# Editing an antibody Fv against a glutaredoxin

The starting design was an antibody Fv set against a glutaredoxin from Dethiobacter alkaliphilus. All structures and outcomes here are unverified predictions, computed rather than measured.

Target: MQDVELYTTHSCTYCLRVKEFLSERRVDFVEYNVEDDEEARERMVDLSSHTTVPTIVVGDEVVVGFDPKRLAKLLPGKRP

Starting design: VH: EVQLVESGGGLVQPGGSLRLSCAASGYTSSKYSANWVRQAPGKGLEWMGWISTIGGKTIYADSVKGRFTFSLDTSKSTAYLQMNSLRAEDTAVYYCARRDIYEPTGYWGQGTLVTVSS VL: DIQMTQSPSSLSASVGDRVTITCKASQNIGKSLAWYQQKPGKAPKALIYSASNLQSGVPYRFSGSGSGTDFTLTISSLQPEDFATYYCQQRYSFPRTFGQGTKVEIK

The two are predicted to dock like this:
């Protein structure tokens, strides 16, 4: 239903935790590795105002860092 | 074919206020940001801040923080810059630069002159 | 804040010359660097994004290179319409900062 985007680097522990969180809930997402994709990196900064990964976009909402409480609120119909 | 038009510049006394507009045409994107950039006469470009449609986020340069306020009217594809407590050093051409967030490039307006003088 | 230092501050060159302008960042900014051209009395115009990607409609005589802290804008064969001031800007983080500019004049 809502589009989910995940912004990562290849050596990002909290990004793995986000992927696990989303996978447990069977949430599809598009992953952008910001080390490999400069356009995606600049977009992430414009979306979040931060340089930090992970960054998760759910529709019009942006979550910076691994915040499972907020992610659960944004994805209420999807449980492990 | 995207056009940005700044307006609202003019002559104002120190301590006064002015509101600038930056209107976009040819756009349908709901996800964009605007950067405000100014250039004092004979000087370089100074980034003043940024506002995004996502989360209503704003960031201000220290030189204008507390005196300038950015806002958006997304129904009109227009960004606003409210300037208060104006000083002589605020005299500049004011540009807006808009980027649709999912596009690789952005656009600049032609600028509007603000002169702060007694 | 990330400081951007351009060199030279100005230069004079002849039509047909190869012109090189450098921009140095005070910290690693990856490829998050844009170049702009500004002619007198006009708004800046984007030339290069992401260090090396040419904006649509910009002549191929313009090119950008570099990553990390050291960046270069090159004009391979200077034309009369290239009289302008050129600015780099880091887009890595906020505040987004400009270099001081490089004025290019024709001899």
């Amino acid at each position: 239903m809502q589009d989910v985007e995940l912004y990562t680097t290849h050596s990002c522990t909290y990004c793995l935790r986000v992927k696990e969180f989303l996978s447990e809930r069977r949430v599809d997402f598009v992953e952008y590795n910001v080390e490999d994709d400069e356009e995606a990196r600049e977009r992430m900064v414009d979306l979040s105002s931060h340089t930090t990964v992970p960054t998760i976009v759910v529709g019009d909402e942006v979550v910076v860092g691994f915040d499972p409480k907020r992610l659960a609120k944004l994805l209420p119909g999807k449980r492990p | 074919e995207v056009q940005l038009v700044e307006s609202g510049g003019g002559l104002v006394q120190p301590g006064g206020s002015l509101r600038l507009s930056c209107a976009a045409s040819g756009y349908t994107s709901s996800k964009y940001s605007a950067n405000w950039v100014r250039q004092a006469p004979g000087k370089g470009l100074e980034w003043m801040g940024w506002i995004s449609t996502i989360g209503g986020k704003t960031i201000y340069a220290d030189s204008v923080k507390g005196r300038f306020t950015f806002s958006l009217d997304t129904s009109k594809s227009t960004a606003y810059l409210q300037m208060n407590s104006l000083r002589a050093e605020d005299t500049a051409v004011y540009y807006c630069a808009r980027r649709d967030i999912y596009e690789p490039t952005g656009y600049w307006g032609q600028g509007t002159l603000v002169t702060v003088s007694s | 804040d990330i400081q951007m230092t351009q060199s030279p501050s100005s230069l004079s060159a002849s039509v047909g010359d190869r012109v090189t302008i450098t921009c140095k960042a005070s910290q690693n900014i990856g490829k998050s660097l844009a170049w702009y051209q500004q002619k007198p009395g006009k708004a800046p115009k984007a030339l290069i994004y992401s260090a090396s990607n040419l904006q649509s409609g910009v002549p191929y005589r313009f090119s950008g290179s570099g990553s990390g802290t050291d960046f270069t804008l090159t004009i391979s064969s200077l034309q009369p319409e290239d009289f302008a001031t050129y600015y780099c800007q880091q887009r890595y983080s906020f505040p987004r900062t400009f270099g001081q500019g490089t004025k290019v004049e024709i001899k």

Numbering is sequential along each chain. Binder residues are marked VH or VL; unmarked residues are the target's.

The Fv straddled a largely acidic helix running from Glu38 to Ser48. VL met its beginning and middle, while VH covered Asp46 and Leu47 and reached the Glu5 strand and the Gly59–Asp60 loop.

## Design 1

The edits were VH p.Arg99Val + p.Tyr102Lys and VL p.Ser32Thr + p.Arg96Asp. VH Arg99 had paired with Glu42 and Asp46, and VL Arg96 with Asp46; VH Tyr102 hydrogen-bonded to Glu5, and VL Ser32 to Glu38.

Predicted binding was far weaker, with no reliable pose. Removing positive charge and adding a carboxylate beside the acidic helix plausibly contributed.

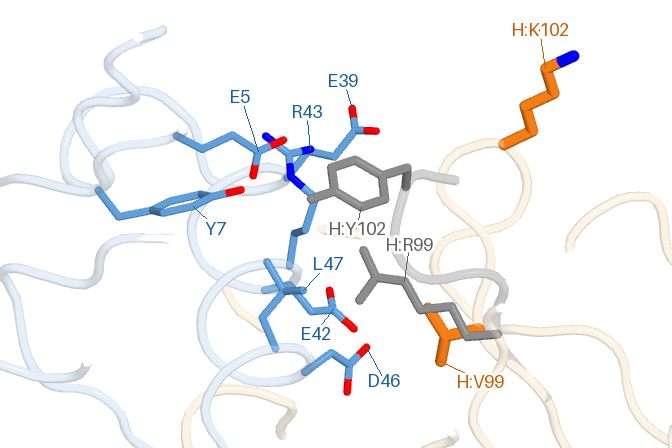
VH p.Arg99Val + p.Tyr102Lys laid onto the earlier pose near Glu5, Glu42 and Asp46, with old side chains gray, new ones orange and target residues blue. Only one of the repeated predictions is pictured each time, with dashes for its possible hydrogen bonds; the description keeps to bonds found in a majority of the models.

## Design 2

In VH p.Lys31Arg + p.Ile54Val + p.Ile101Leu, the lysine had bonded to Asp60 and the Gly59 backbone. Both isoleucines had touched Leu47, with VH Ile101 also against Arg43 and Asp46.

The mutant looked like an improvement in the model and became the best design so far. VH Arg31 kept the Gly59 bond, VH Val54 touched Leu47 and Asp60, and VH Leu101 lay against Asp46 and Leu47. The reshaped aliphatic side chains may have fitted better around Leu47.

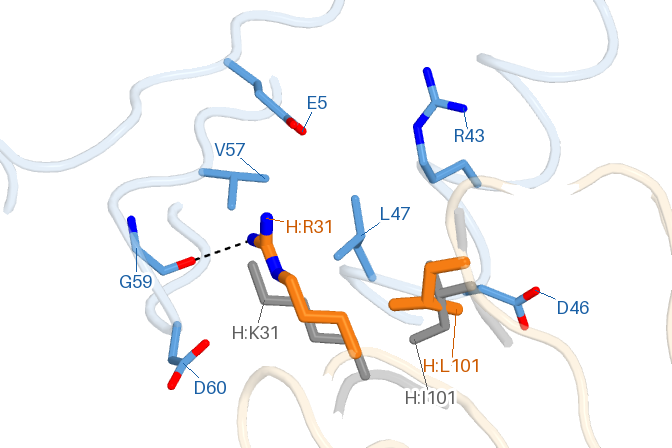
VH p.Ile101Leu + p.Lys31Arg with Asp46, Leu47, Gly59 and Asp60.

## Design 3

Next came VH p.Tyr102Trp and VL p.Lys31Tyr + p.Tyr92Asp + p.Ser93Gly. VH Tyr102 had engaged Glu5 and Arg43, and VL Tyr92 Arg41; VL Lys31 and VL Ser93 only grazed Glu38 and Thr51, respectively.

The edits greatly weakened predicted binding, and no dependable pose emerged. Losing the tyrosines' packing against the target's arginines was one possible cause.

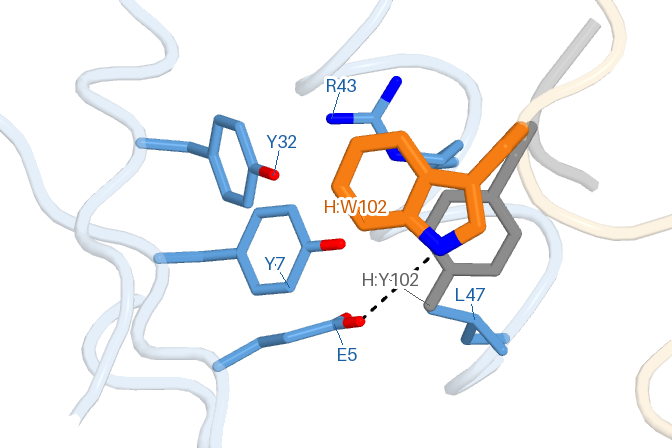
VH p.Tyr102Trp with Glu5, Tyr7 and Arg43.

## Design 4

VH p.Trp50Tyr and VL p.Ser93Tyr replaced a tryptophan that hydrogen-bonded to Asp46 and covered Ser49, and a serine that brushed Thr51.

With these in place, modelled engagement was far worse than in the best design so far. VH Tyr50 bonded to the Asp46 backbone but left Ser49, and VL Tyr93 found no lasting partner. The smaller ring at VH 50 perhaps covered too little surface.

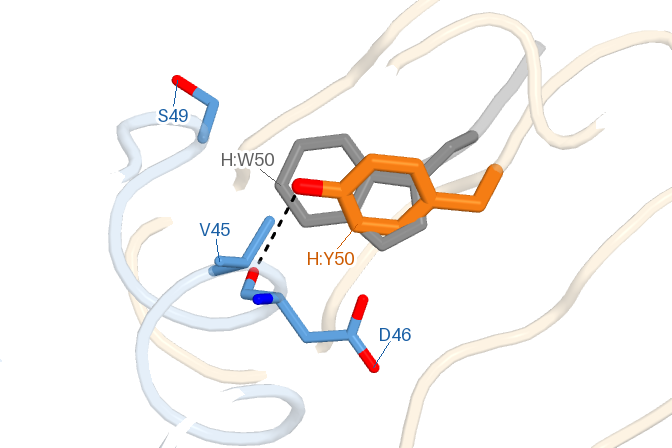
VH p.Trp50Tyr with Val45, Asp46 and Ser49.

## Design 5

This design carried VH p.Ser33Val + p.Ser52Asn + p.Arg99Lys and VL p.Phe94Val. The serines had only skimmed Asp46, VH Arg99 paired with Glu42 and Asp46, and VL Phe94 rested on Val45 and Ser49.

Swapped in, the edits boosted predicted binding and were carried forward. VH Val33 packed against Asp46, VH Asn52 hydrogen-bonded to the Asp46 and Leu47 backbone, and VL Arg91 gained a salt bridge to Asp46. This closer fit apparently outweighed the faint contacts of VH Lys99 and VL Val94.

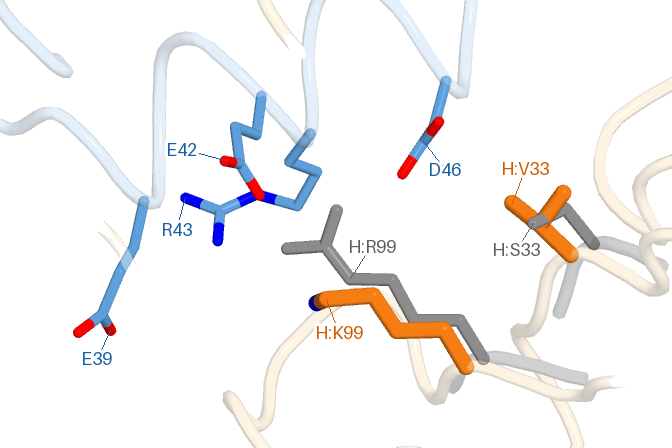
VH p.Arg99Lys + p.Ser33Val with Glu42, Arg43 and Asp46.

## Design 6

VH p.Thr58Ala and VL p.Gly30Ser changed residues that had no persistent target contact.

They probably left predicted binding about as tight, and were not kept. VL Ser30 gained a hydrogen bond to Glu38, perhaps too exposed to water to matter.

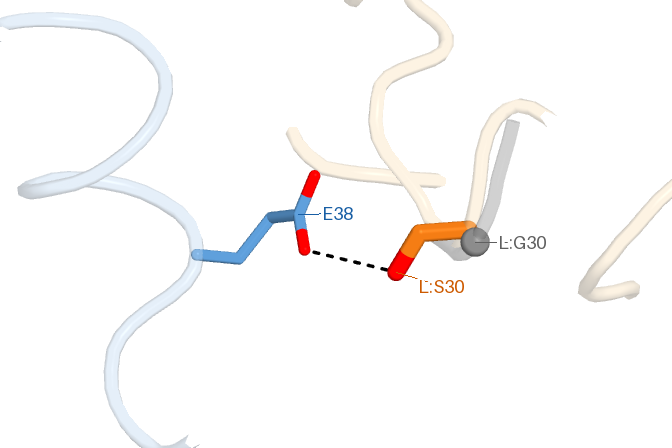
VL p.Gly30Ser with Glu38.

## Design 7

VH p.Asn52Tyr + p.Leu101Gly replaced the asparagine holding the Asp46–Leu47 backbone and the leucine lying on Arg43 and Asp46.

In the model, this looked like a large step backward. VH Tyr52 landed by Glu5, Tyr32 and Arg43, VH Gly101 lost touch, and bonds to Asp60 disappeared. Added bulk at one site and a gap at the other likely displaced the binder.

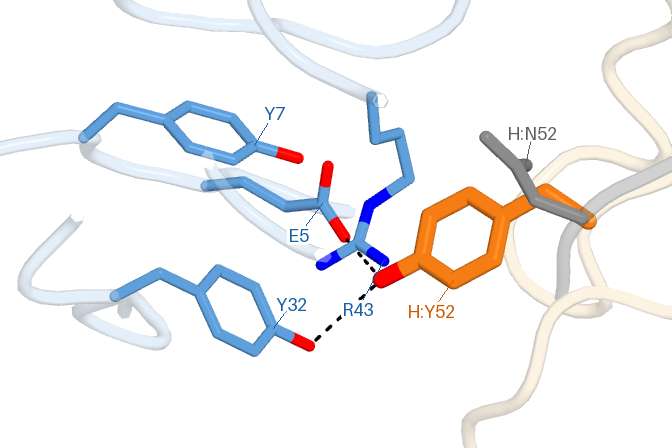
VH p.Asn52Tyr with Glu5, Tyr32 and Arg43, the old binder laid onto the new pose.

## Design 8

The edits were VH p.Tyr102Asn and VL p.Ser32Tyr + p.Arg91Asp. The old residues had bonded, respectively, to Glu5, to Glu38, and to Glu42 and Asp46.

Predicted binding weakened sharply. VH Asn102 only grazed Arg43, VL Tyr32 traded hydrogen bonding for packing, and VL Asp91 sat near Glu42, where like charges presumably repelled.

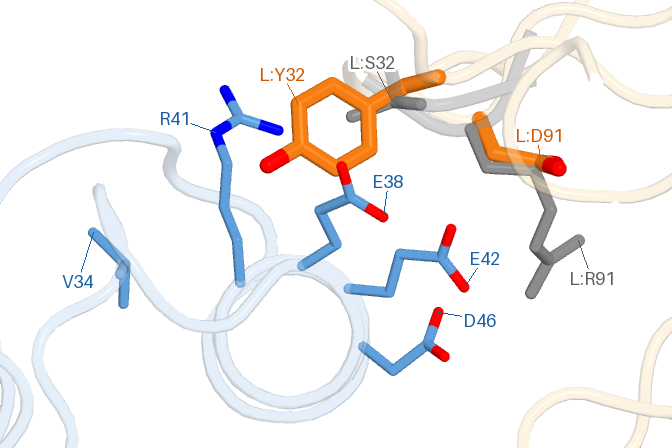
VL p.Ser32Tyr + p.Arg91Asp with Glu38, Arg41 and Glu42.

## Design 9

In VH p.Arg31Lys + p.Leu101Thr + p.Tyr102Glu, the arginine had held Gly59 and Asp60, the leucine Arg43 and Asp46, and the tyrosine Glu5 and Arg43.

Modelled engagement fell below that of the best design so far. VH Lys31 lacked the Asp60 salt bridge, VH Thr101 left Asp46, and VH Glu102 faced Glu5, probably an unfavorable pairing of acids.

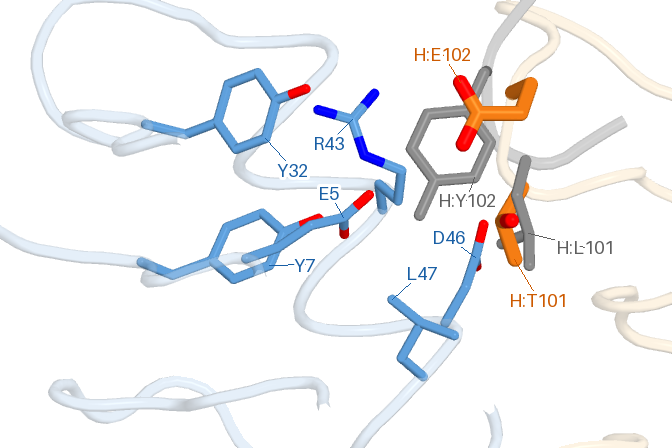
VH p.Leu101Thr + p.Tyr102Glu with Glu5, Arg43 and Leu47.

## Design 10

VH p.Val54Thr + p.Leu101Ile changed the valine against Leu47 and Asp60 and the leucine whose backbone bonded to Arg43.

The swap impaired predicted binding. VH Thr54 bonded to the Leu47 backbone and VH Ile101 still packed well, but the backbone bonds from VH 101 to Arg43 and VH Gly55 to Asp60 vanished. Small shape changes may have unseated both loops.

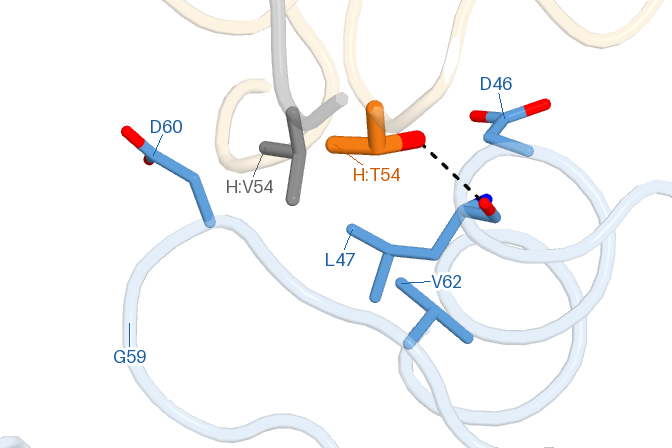
VH p.Val54Thr with Leu47, Asp60 and Val62.

## Design 11

Here the edits were VH p.Gly55Asn + p.Leu101Lys and VL p.Lys31Arg + p.Arg91Lys. VH Gly55 had bonded to Asp60, VH Leu101 to Arg43, and VL Arg91 to Glu42 and Asp46; VL Lys31 brushed Glu38.

The binder probably held far less tightly, by prediction. VH Asn55 lost contact, VH Lys101 turned to Glu5, VL Arg31 touched Glu38, and VL Lys91 kept only Glu42. Extra positive charge seemingly could not replace close fit.

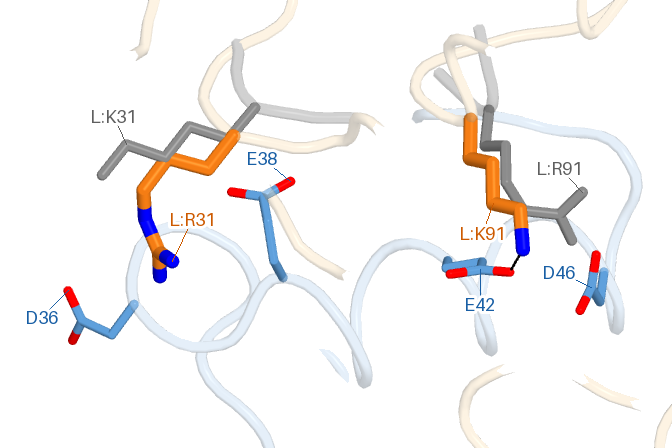
VL p.Arg91Lys + p.Lys31Arg with Glu38, Glu42 and Asp46.

## Design 12

VH p.Lys57Gly + p.Pro104Tyr and VL p.Ser32Gly replaced a lysine on Ser48 and Ser49, a proline skimming Glu39, and a serine bonded to Glu38.

The modelled result looked like a wash and was not kept. VH Gly57 lost contact, VH Tyr104 packed on Glu39, and VL Gly32 retained the backbone bond to Glu38. Gains and losses may have cancelled.

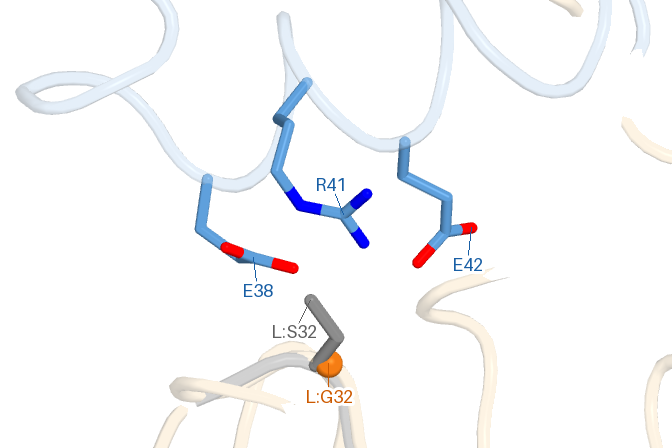
VL p.Ser32Gly with Glu38, Arg41 and Glu42.

## Design 13

This design combined VH p.Asn52Tyr + p.Lys99Tyr and VL p.Tyr92Phe + p.Val94Arg. VH Asn52 had bonded to Asp46 and Leu47, and VL Tyr92 to Arg41; VH Lys99 and VL Val94 lay loosely by the helix.

Predicted binding dropped steeply, leaving no trustworthy pose. Larger side chains may have crowded the helix.

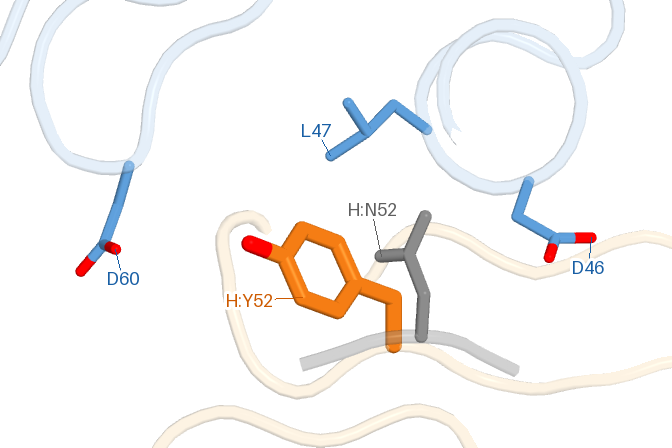
VH p.Asn52Tyr laid onto the earlier pose near Asp46, Leu47 and Asp60.

## Design 14

The edits were VH p.Thr58Ala and VL p.Arg96Gln. The threonine had no stable contact, while the arginine paired with Asp46, touched Val45 and bonded to the Glu42 backbone.

Modelled engagement improved, making this the best design so far. VL Gln96 only grazed Val45 and Asp46, VH Ala58 stayed clear, and VL Ser50 gained a hydrogen bond to Glu42. The contacts did not readily explain the gain, though crowding of positive charges near Asp46 may have eased.

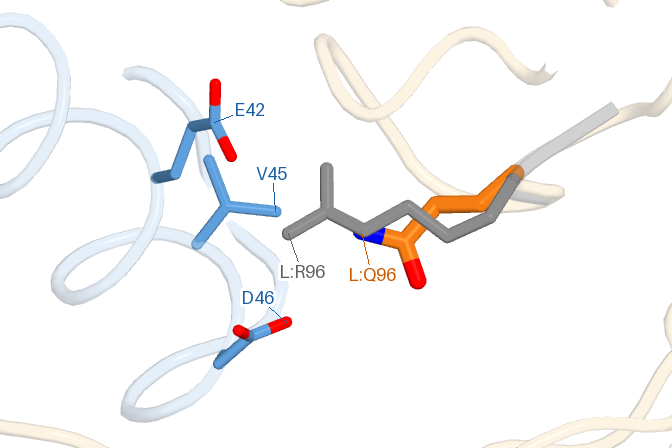
VL p.Arg96Gln with Glu42, Val45 and Asp46.

## Design 15

VH p.Lys57Arg + p.Pro104Asn revisited the lysine on Ser48 and Ser49 and the proline beside Glu39.

The swap scarcely altered predicted binding and was dropped. VH Arg57 bonded to the Ser48 backbone and VH Asn104 to Glu39. As in design 12, these positions seemed tolerant.

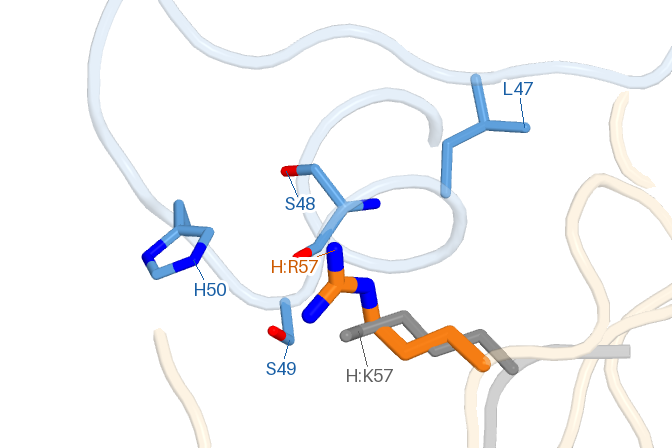
VH p.Lys57Arg with Ser48 and Ser49.

## Design 16

VH p.Val33Ser + p.Asn52Ser + p.Leu101Ile and VL p.Gln96Arg restored starting residues. The outgoing VH residues had all engaged Asp46, which VL Gln96 only brushed.

The binder was predicted to hold less tightly. VL Arg96 regained its salt bridge, but both serines lost contact and VH Ile101 left Asp46. Snug packing there apparently counted for more than the added charge.

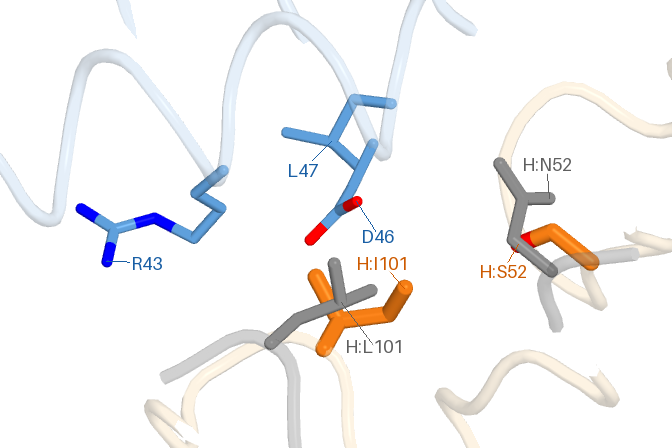
VH p.Leu101Ile + p.Asn52Ser with Arg43, Asp46 and Leu47.

## Design 17

The edits were VH p.Asn52Ser + p.Thr53Ser + p.Leu101Thr and VL p.Gln96Arg. VH Asn52 and VH Leu101 had gripped Asp46 and Leu47, VL Gln96 grazed the helix, and VH Thr53 had no steady partner.

Computationally, this looked like a large step backward. VL Arg96 again paired with Asp46, but VH Ser52 barely reached it, VH Thr101 lacked the Arg43 backbone bond, and VH Arg31 lost Asp60. The shorter side chains likely loosened VH's hold.

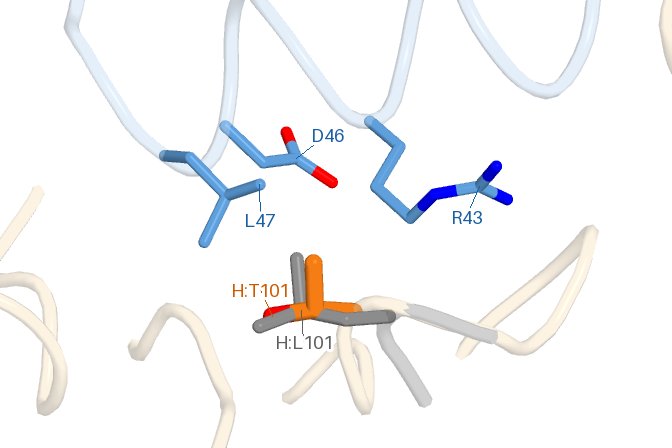
VH p.Leu101Thr with Arg43, Asp46 and Leu47.

## What this target wants

Design 14, which accumulated the edits of designs 2 and 5, was best overall. It had a confidently modelled interface and far better predicted binding than the start.

Final design: VH: EVQLVESGGGLVQPGGSLRLSCAASGYTSSRYVANWVRQAPGKGLEWMGWINTVGGKAIYADSVKGRFTFSLDTSKSTAYLQMNSLRAEDTAVYYCARKDLYEPTGYWGQGTLVTVSS VL: DIQMTQSPSSLSASVGDRVTITCKASQNIGKSLAWYQQKPGKAPKALIYSASNLQSGVPYRFSGSGSGTDFTLTISSLQPEDFATYYCQQRYSVPQTFGQGTKVEIK

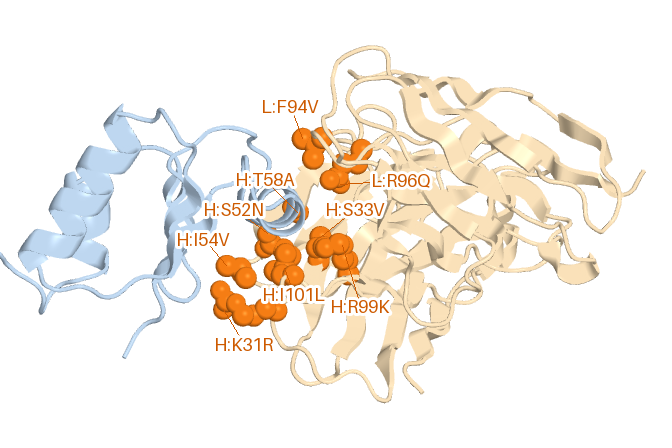
The final complex, target pale blue and binder pale orange, with side chains that differ from the start as orange spheres.

Edits always came in groups, so individual preferences remain inferences. The predictions favored a close fit around Asp46 and Leu47: aliphatic VH Val33, VH Val54 and VH Leu101, the broad ring of VH Trp50, and the backbone-binding amide of VH Asn52. They also favored VH Arg31 and VH Gly55 at the Asp60 loop, VH Tyr102 against Glu5 and Arg43, VL Tyr92 on Arg41, and VL Arg91 pairing with Glu42 and Asp46. Neutral glutamine suited VL 96, while VH 57 and VH 104 tolerated variety.

The predictions argued against acids facing Glu5, Glu42 or Asp46, bulk at VH 52, and replacing VH Leu101 or VH Tyr102. Extra salt bridges did not appear to make up for lost packing and backbone hydrogen bonds.